The surface this binder covers is mostly one helix of the target, with exposed hydrophobic side chains bordered by charged ones, plus a neighboring proline-containing stretch. The target is the alkaline phosphatase synthesis transcriptional regulatory protein PhoP from Pirellulaceae, or possibly one domain of it.

Target sequence: MSRSTNAKILLVEAERVLADLTAFRLELLGYDLTVVSEGAQARDYLRRSPIDLMIVDTKLPEGDGIEWLTELRLEFKADDFPVMMFSLDPSLESVRRAILAGAQDYLITPFDPTVLEEKVQNLLMLGVTA

The starting design is a 78-residue minibinder that meets this surface with helices 1 and 4: QVLSEEEARREAFSAFIRMLRRLYRRYRRSGGEDAKEELRALMEDFDIDFFIEYFSGDDDEFYYFFSDLYELVERILR

Modelled complex:
Amino acid sequence: MSRSTNAKILLVEAERVLADLTAFRLELLGYDLTVVSEGAQARDYLRRSPIDLMIVDTKLPEGDGIEWLTELRLEFKADDFPVMMFSLDPSLESVRRAILAGAQDYLITPFDPTVLEEKVQNLLMLGVTA
Amino acid sequence: QVLSEEEARREAFSAFIRMLRRLYRRYRRSGGEDAKEELRALMEDFDIDFFIEYFSGDDDEFYYFFSDLYELVERILR
């Protein structure tokens, strides 16, 4: 078994098929995936465990994931970990809202798996600091 | 619980993916041929062509995502 540290990714996604496929795809690439279905579960996890990247859907059981991220960023800053949004909404307005809320990238769903891989790799490279 | 046929098939597909994830995690941690053989057997017993056809419908990205995942799993099993 390799001794290298696997990047830790928190996926916040309530849609089961999307969550399971995304998590497995990223695990096959060597990442350490934790999946939660609710924003409250994500906050509880983050208070106990560091991560290298969060992926969060704009649709959460609690409501708007962009608003949720705005509140989360009061406690966890961009320097703590990057965030990528998953969303069905391709509009520039939604993308701008997400960036202003503290996301570093935005991936429209459904997506090409190679685009997911590239974006995750790019975000993890931006956050490379021990 | 009473699920529509489509909902039941989505749940079955999701359960299959979660099972693959669990076996892959065990393979990664142990590195053992036992876990690899279990993963191979699961891939052989699952009617993947049926699920691709059923779930693909009009959702081409879902089909490509699953096909790509299947290829990755096969690469691991070599």

All structures and binding changes here are computed predictions, not laboratory measurements. Each round edits the working design, meaning the best so far, and is judged against it. Edits always refer to the binder.

If we introduce F62M in helix 4, should we expect the binder to improve?

Prediction: No, expect no meaningful change, so F62 stays. Its ring rests on target V17 and L21, while methionine finds no lasting contact. The contacts do not explain why this loss is tolerated.

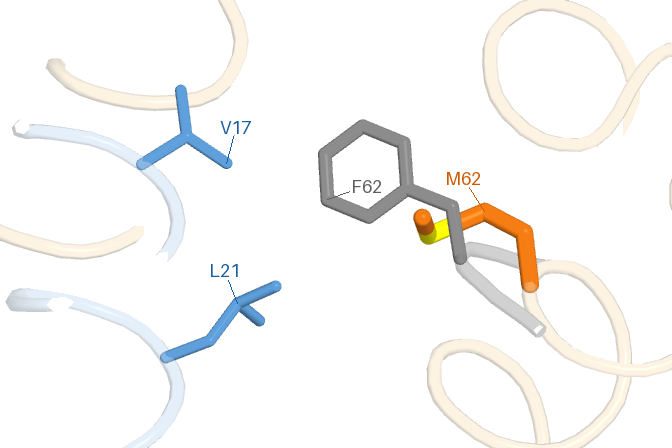
F62M beside target V17 and L21, with the old side chain gray, the new one orange and target residues blue. Dashes in these pictures mark polar contacts in a single prediction; the text follows the consensus of the predictions, so the two can differ.

What is the expected effect of R10Y, in helix 1, on binding?

Prediction: Little effect is expected, and R10 stays. Arginine forms a salt bridge with target E15 and lies against V17. The tyrosine variant cannot be placed reliably, so we cannot say what replaces those contacts.

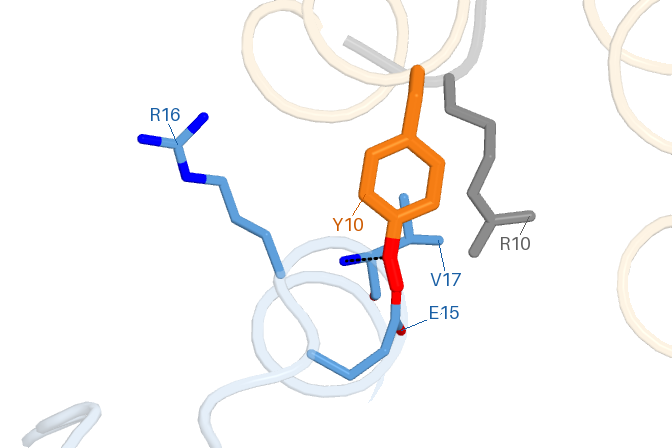
R10Y near target E15, R16 and V17.

Does the variant with Y24K and I76K bind more tightly than the working design?

Prediction: No, modelled binding is weaker, and both edits are dropped. Binder Y24, in helix 1, lies against target F24, E27 and L28, and binder I76, in helix 4, also meets L28. The new pose is uncertain. Charged lysines plausibly suit this oily patch poorly, but neither can be blamed alone.

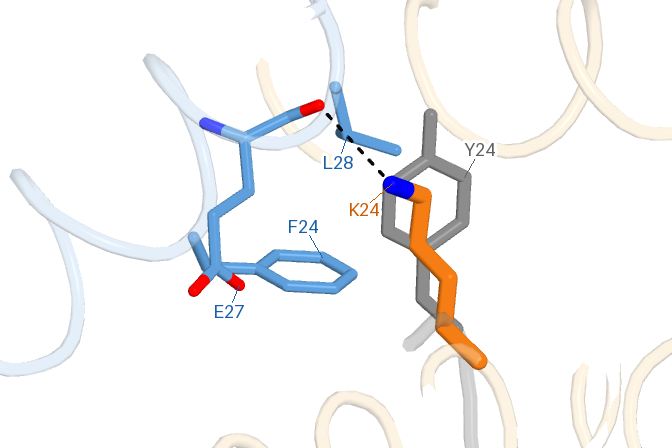
Y24K near target F24, E27 and L28.

Should we expect I17F, in helix 1, to improve the binder?

Prediction: No, expect a decline, so I17 stays. Isoleucine nestles among target D20, L21 and F24. A rigid ring may be too bulky there, though the variant gives no dependable pose to confirm this.

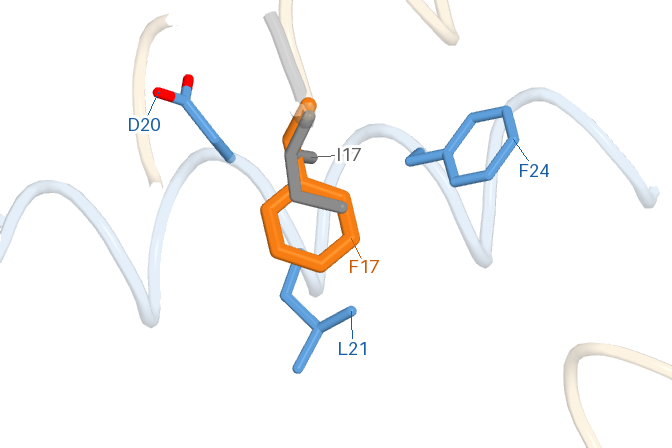
I17F among target D20, L21 and F24.

What should V73I and I76Y, both in helix 4, do to binding?

Prediction: They are expected to diminish it, and neither is kept. Binder V73 touches target F24 and L28, and binder I76 touches that same leucine. Both edits add bulk, so crowding is possible, but the new arrangement is unresolved and their effects cannot be separated.

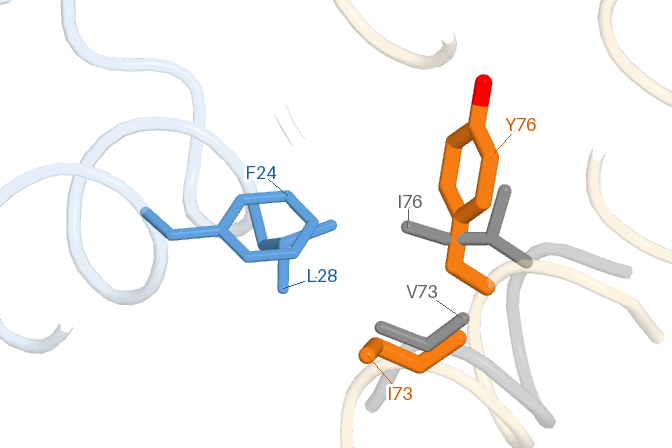
V73I and I76Y beside target F24 and L28.

Does the L72S variant hold the target more tightly?

Prediction: No, computed binding is essentially unchanged, and L72 stays. This helix 4 leucine leans on target R25 and L28, whereas the small, polar serine only grazes L28. Binder R18 also stops sitting close to the like-charged target R16, which might offset the lost packing.

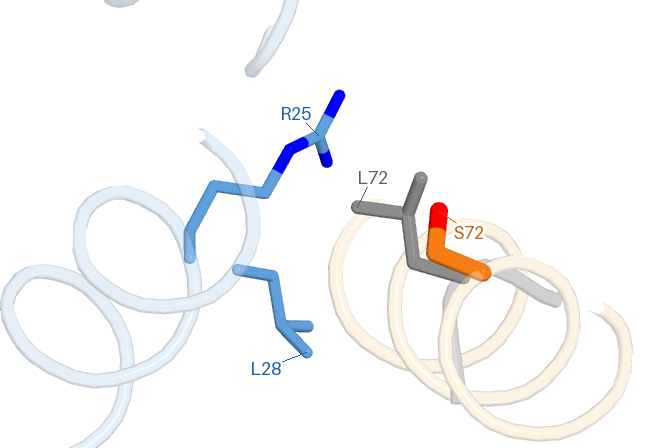
L72S beside target R25 and L28.

If we make R21V in helix 1, should the binder improve?

Prediction: No, expect a decline, so R21 stays. Arginine lays its long stem along target A23 and F24 and pairs its charge with E27. Valine has neither the reach nor the charge, a likely explanation, although its placement is uncertain.

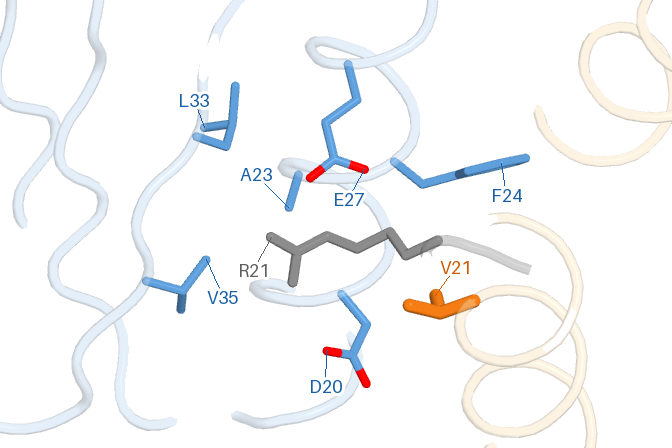
R21V near target D20, A23, F24 and E27.

In short, how should E61F, D68E and I76V, all in helix 4, affect binding?

Prediction: They are expected to enhance it, and all three enter the working design. Where E61 touches only target P110, phenylalanine reaches L18, P110 and F111. Binder position 68 trades a salt bridge with target R25 for packing against P113, and binder V76 still meets target L28. Covering more hydrophobic surface with a ring is a plausible source of the gain, but this round isolates no single edit.

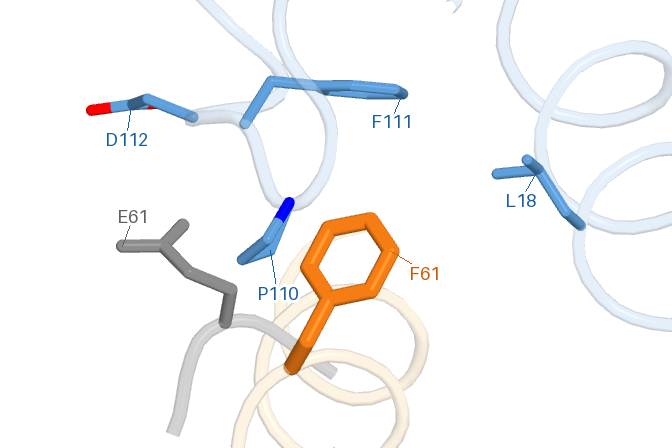
E61F near target L18, P110, F111 and D112.

Does a variant carrying Y24E and F61L bind more tightly than the working design?

Prediction: No, predicted binding is far weaker, and both edits are discarded. They remove the rings that cover target F24, E27 and L28 at one site and L18, P110 and F111 at the other. Glutamate might also be repelled by target E27. With no trustworthy pose and two edits at once, the cause remains open.

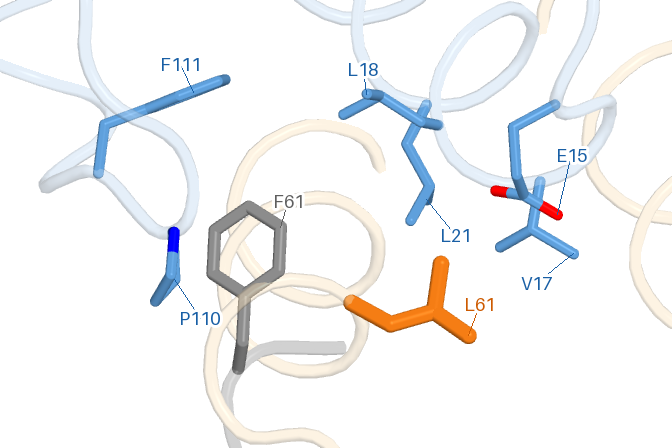
F61L, laid onto the earlier design's pose, near target L18, L21, P110 and F111.

Would introducing V73A improve the binder?

Prediction: Yes, improvement is expected, and A73 is carried forward. Valine touches target F24 and L28, while alanine keeps only L28. A lost contact does not itself explain a gain, but a smaller side chain may let helix 4 settle more comfortably. That would fit the earlier decline when V73I accompanies I76Y.

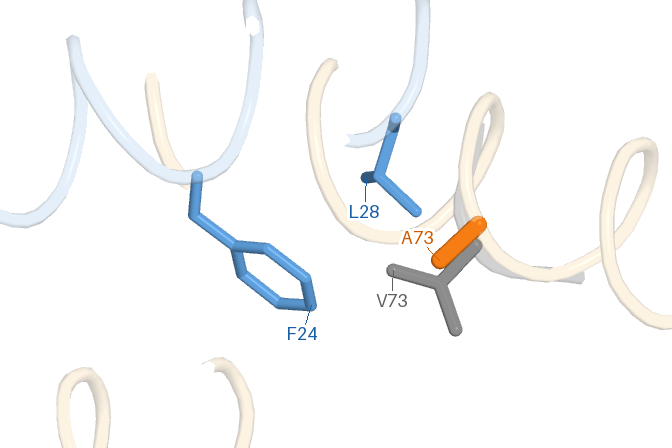
V73A beside target F24 and L28.

What effect on binding should we expect from Y24F?

Prediction: Essentially none is expected, so Y24 stays. Either ring rests against target F24, E27 and L28, which suggests that the ring matters more than the hydroxyl in this design.

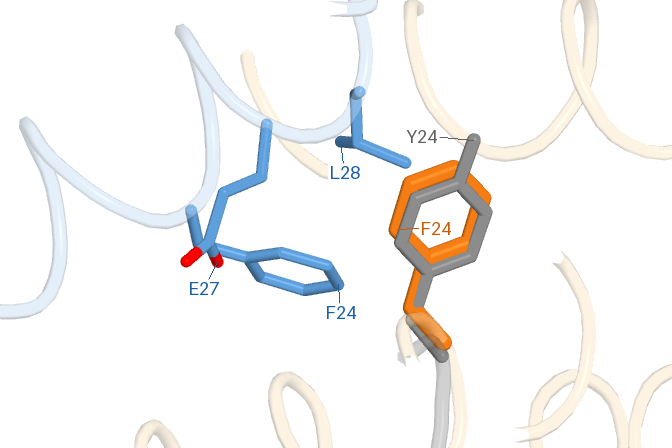
Y24F beside target F24, E27 and L28.

Do E11I in helix 1 and R40L in helix 2 make binding tighter?

Prediction: Yes, modelled binding is tighter, and both join the working design. Binder position 11 gives up a salt bridge with target R16 and packs against it instead, as arginine's hydrocarbon stem allows. Position 40 has no stable target contact before or after.

Elsewhere, binder L39 and M43 now reach target F24, and binder E68 gains a backbone hydrogen bond to target R25. Binder R21, F66 and V76 lose their packing against target A23, L21 and L28, respectively. The interface seems to resettle, and either edit could be responsible.

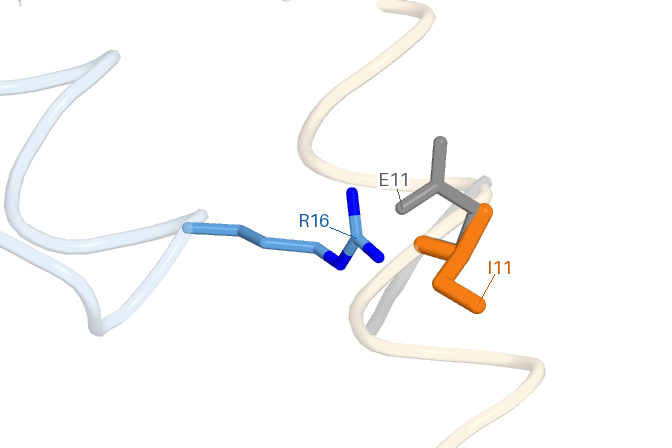
E11I beside target R16.

If we combine F13I, Y24F and F51L, should we expect an improvement?

Prediction: No, expect a large decline, and none is kept. In helix 1, F13 rests on target V17, which isoleucine only brushes. The ring at binder position 24 keeps its packing but loses a hydrogen bond to the backbone of target E27. Position 51, in helix 3, has no lasting target contact either way. Binder L39 and M43 also leave target F24, and binder L69 leaves target L28, although some contacts return elsewhere. This round alone cannot apportion the loss.

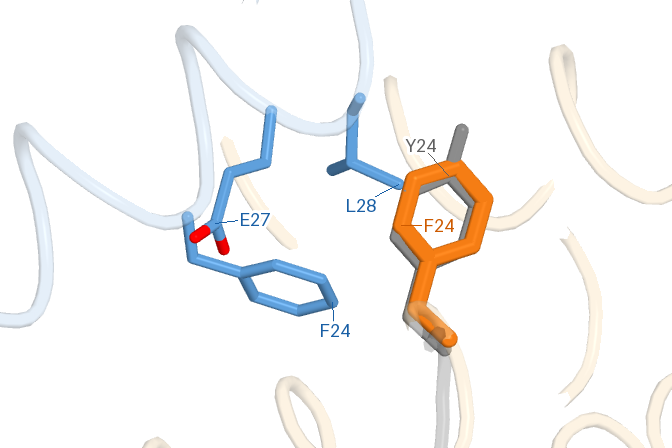
Y24F with target F24, E27 and L28.

What is R10H expected to do to binding?

Prediction: It is expected to diminish binding, so R10 stays. Histidine still touches target V17, but the salt bridge to E15 becomes a hydrogen bond. Losing the charge pair may matter here, yet R10Y makes little difference in the starting design, so any need for charge seems to depend on the replacement or its surroundings.

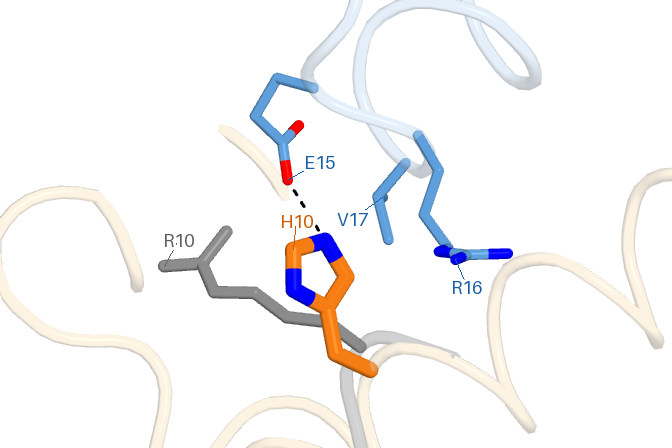
R10H near target E15, R16 and V17.

Does pairing R10H with F62L give tighter binding than the working design?

Prediction: No, computed binding is far weaker, and both are dropped. Histidine now touches only target V17. Binder F62 spans target V17, L18 and L21, while leucine makes no stable contact, and binder I11 and M43 lose target R16 and F24, respectively. The decline exceeds that of R10H alone, which implicates F62L. Since F62M loses its contacts harmlessly in the starting design, the ring may matter more in the rearranged interface, or branched leucine may fit worse than flexible methionine.

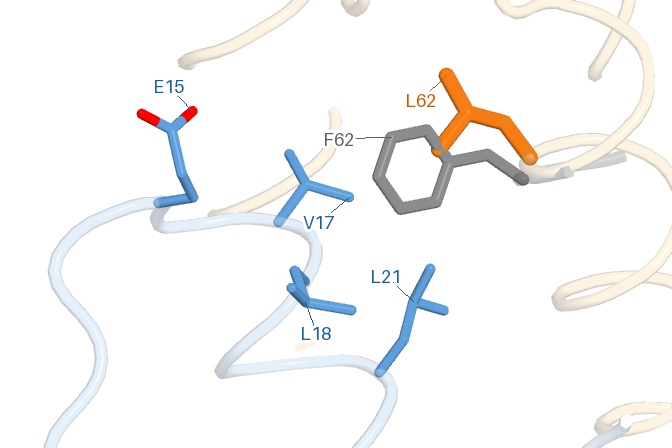
F62L near target E15, V17, L18 and L21.

Should we expect F13I by itself to improve the binder?

Prediction: No, expect a large decline, so F13 stays. Isoleucine still meets target V17, so the local contact does not explain the result. Farther away, binder L39 and M43 lose target F24 and binder F65 loses target T22, while binder F66 and V76 regain target L21 and L28. The ring may brace the binder's helices in position. This edit alone could account for the decline seen when it comes with Y24F and F51L.

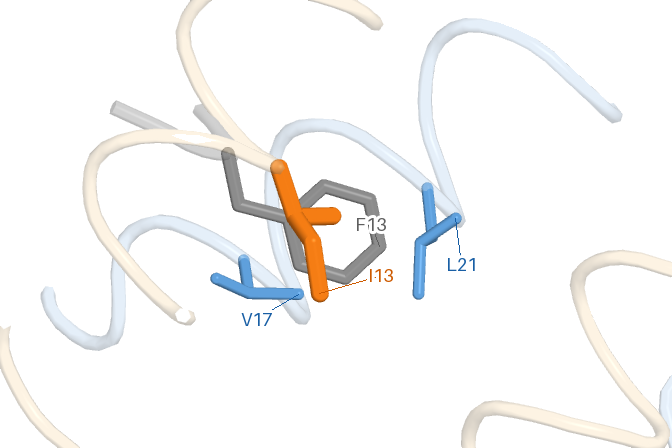
F13I beside target V17 and L21.

The best design overall comes from the round with E11I and R40L, and also carries E61F, D68E, V73A and I76V. It is predicted to bind far better than the start, and its interface is modelled with confidence.

Final sequence: QVLSEEEARRIAFSAFIRMLRRLYRRYRRSGGEDAKEELLALMEDFDIDFFIEYFSGDDDFFYYFFSELYELAERVLR

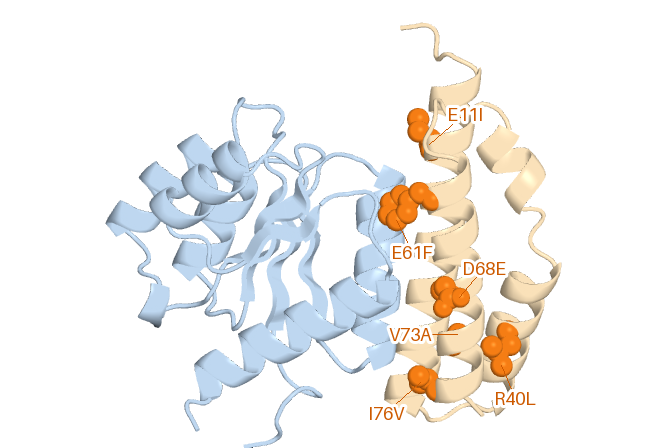
The whole final complex, with the target pale blue, the binder pale orange and side chains that differ from the start as orange spheres.

For this target, the predictions favor a hydrophobic face over target V17, L18, L21, F24 and L28, extending to P110, F111 and P113. On binder helix 1, that means phenylalanine at 13, isoleucine at 17 and an aromatic ring at 24. On helix 4, it means a small side chain at 73 and probably phenylalanines at 61 and 62, alongside the well-packed but untested F65 and L69. Binder I11, L40, F61, E68 and V76 are favored only as parts of combinations, and position 72 tolerates serine in the starting design.

Around that face, the predictions favor arginines at binder 21 and, less consistently, 10, facing target D20, E27 and E15. They argue against a bulky ring at binder 17, isoleucine at 13 and valine at 21. With less certainty, because the edits come in pairs, they also discourage charge at 24, leucine at 61 or 62, lysine at 76 and extra bulk at 73 and 76.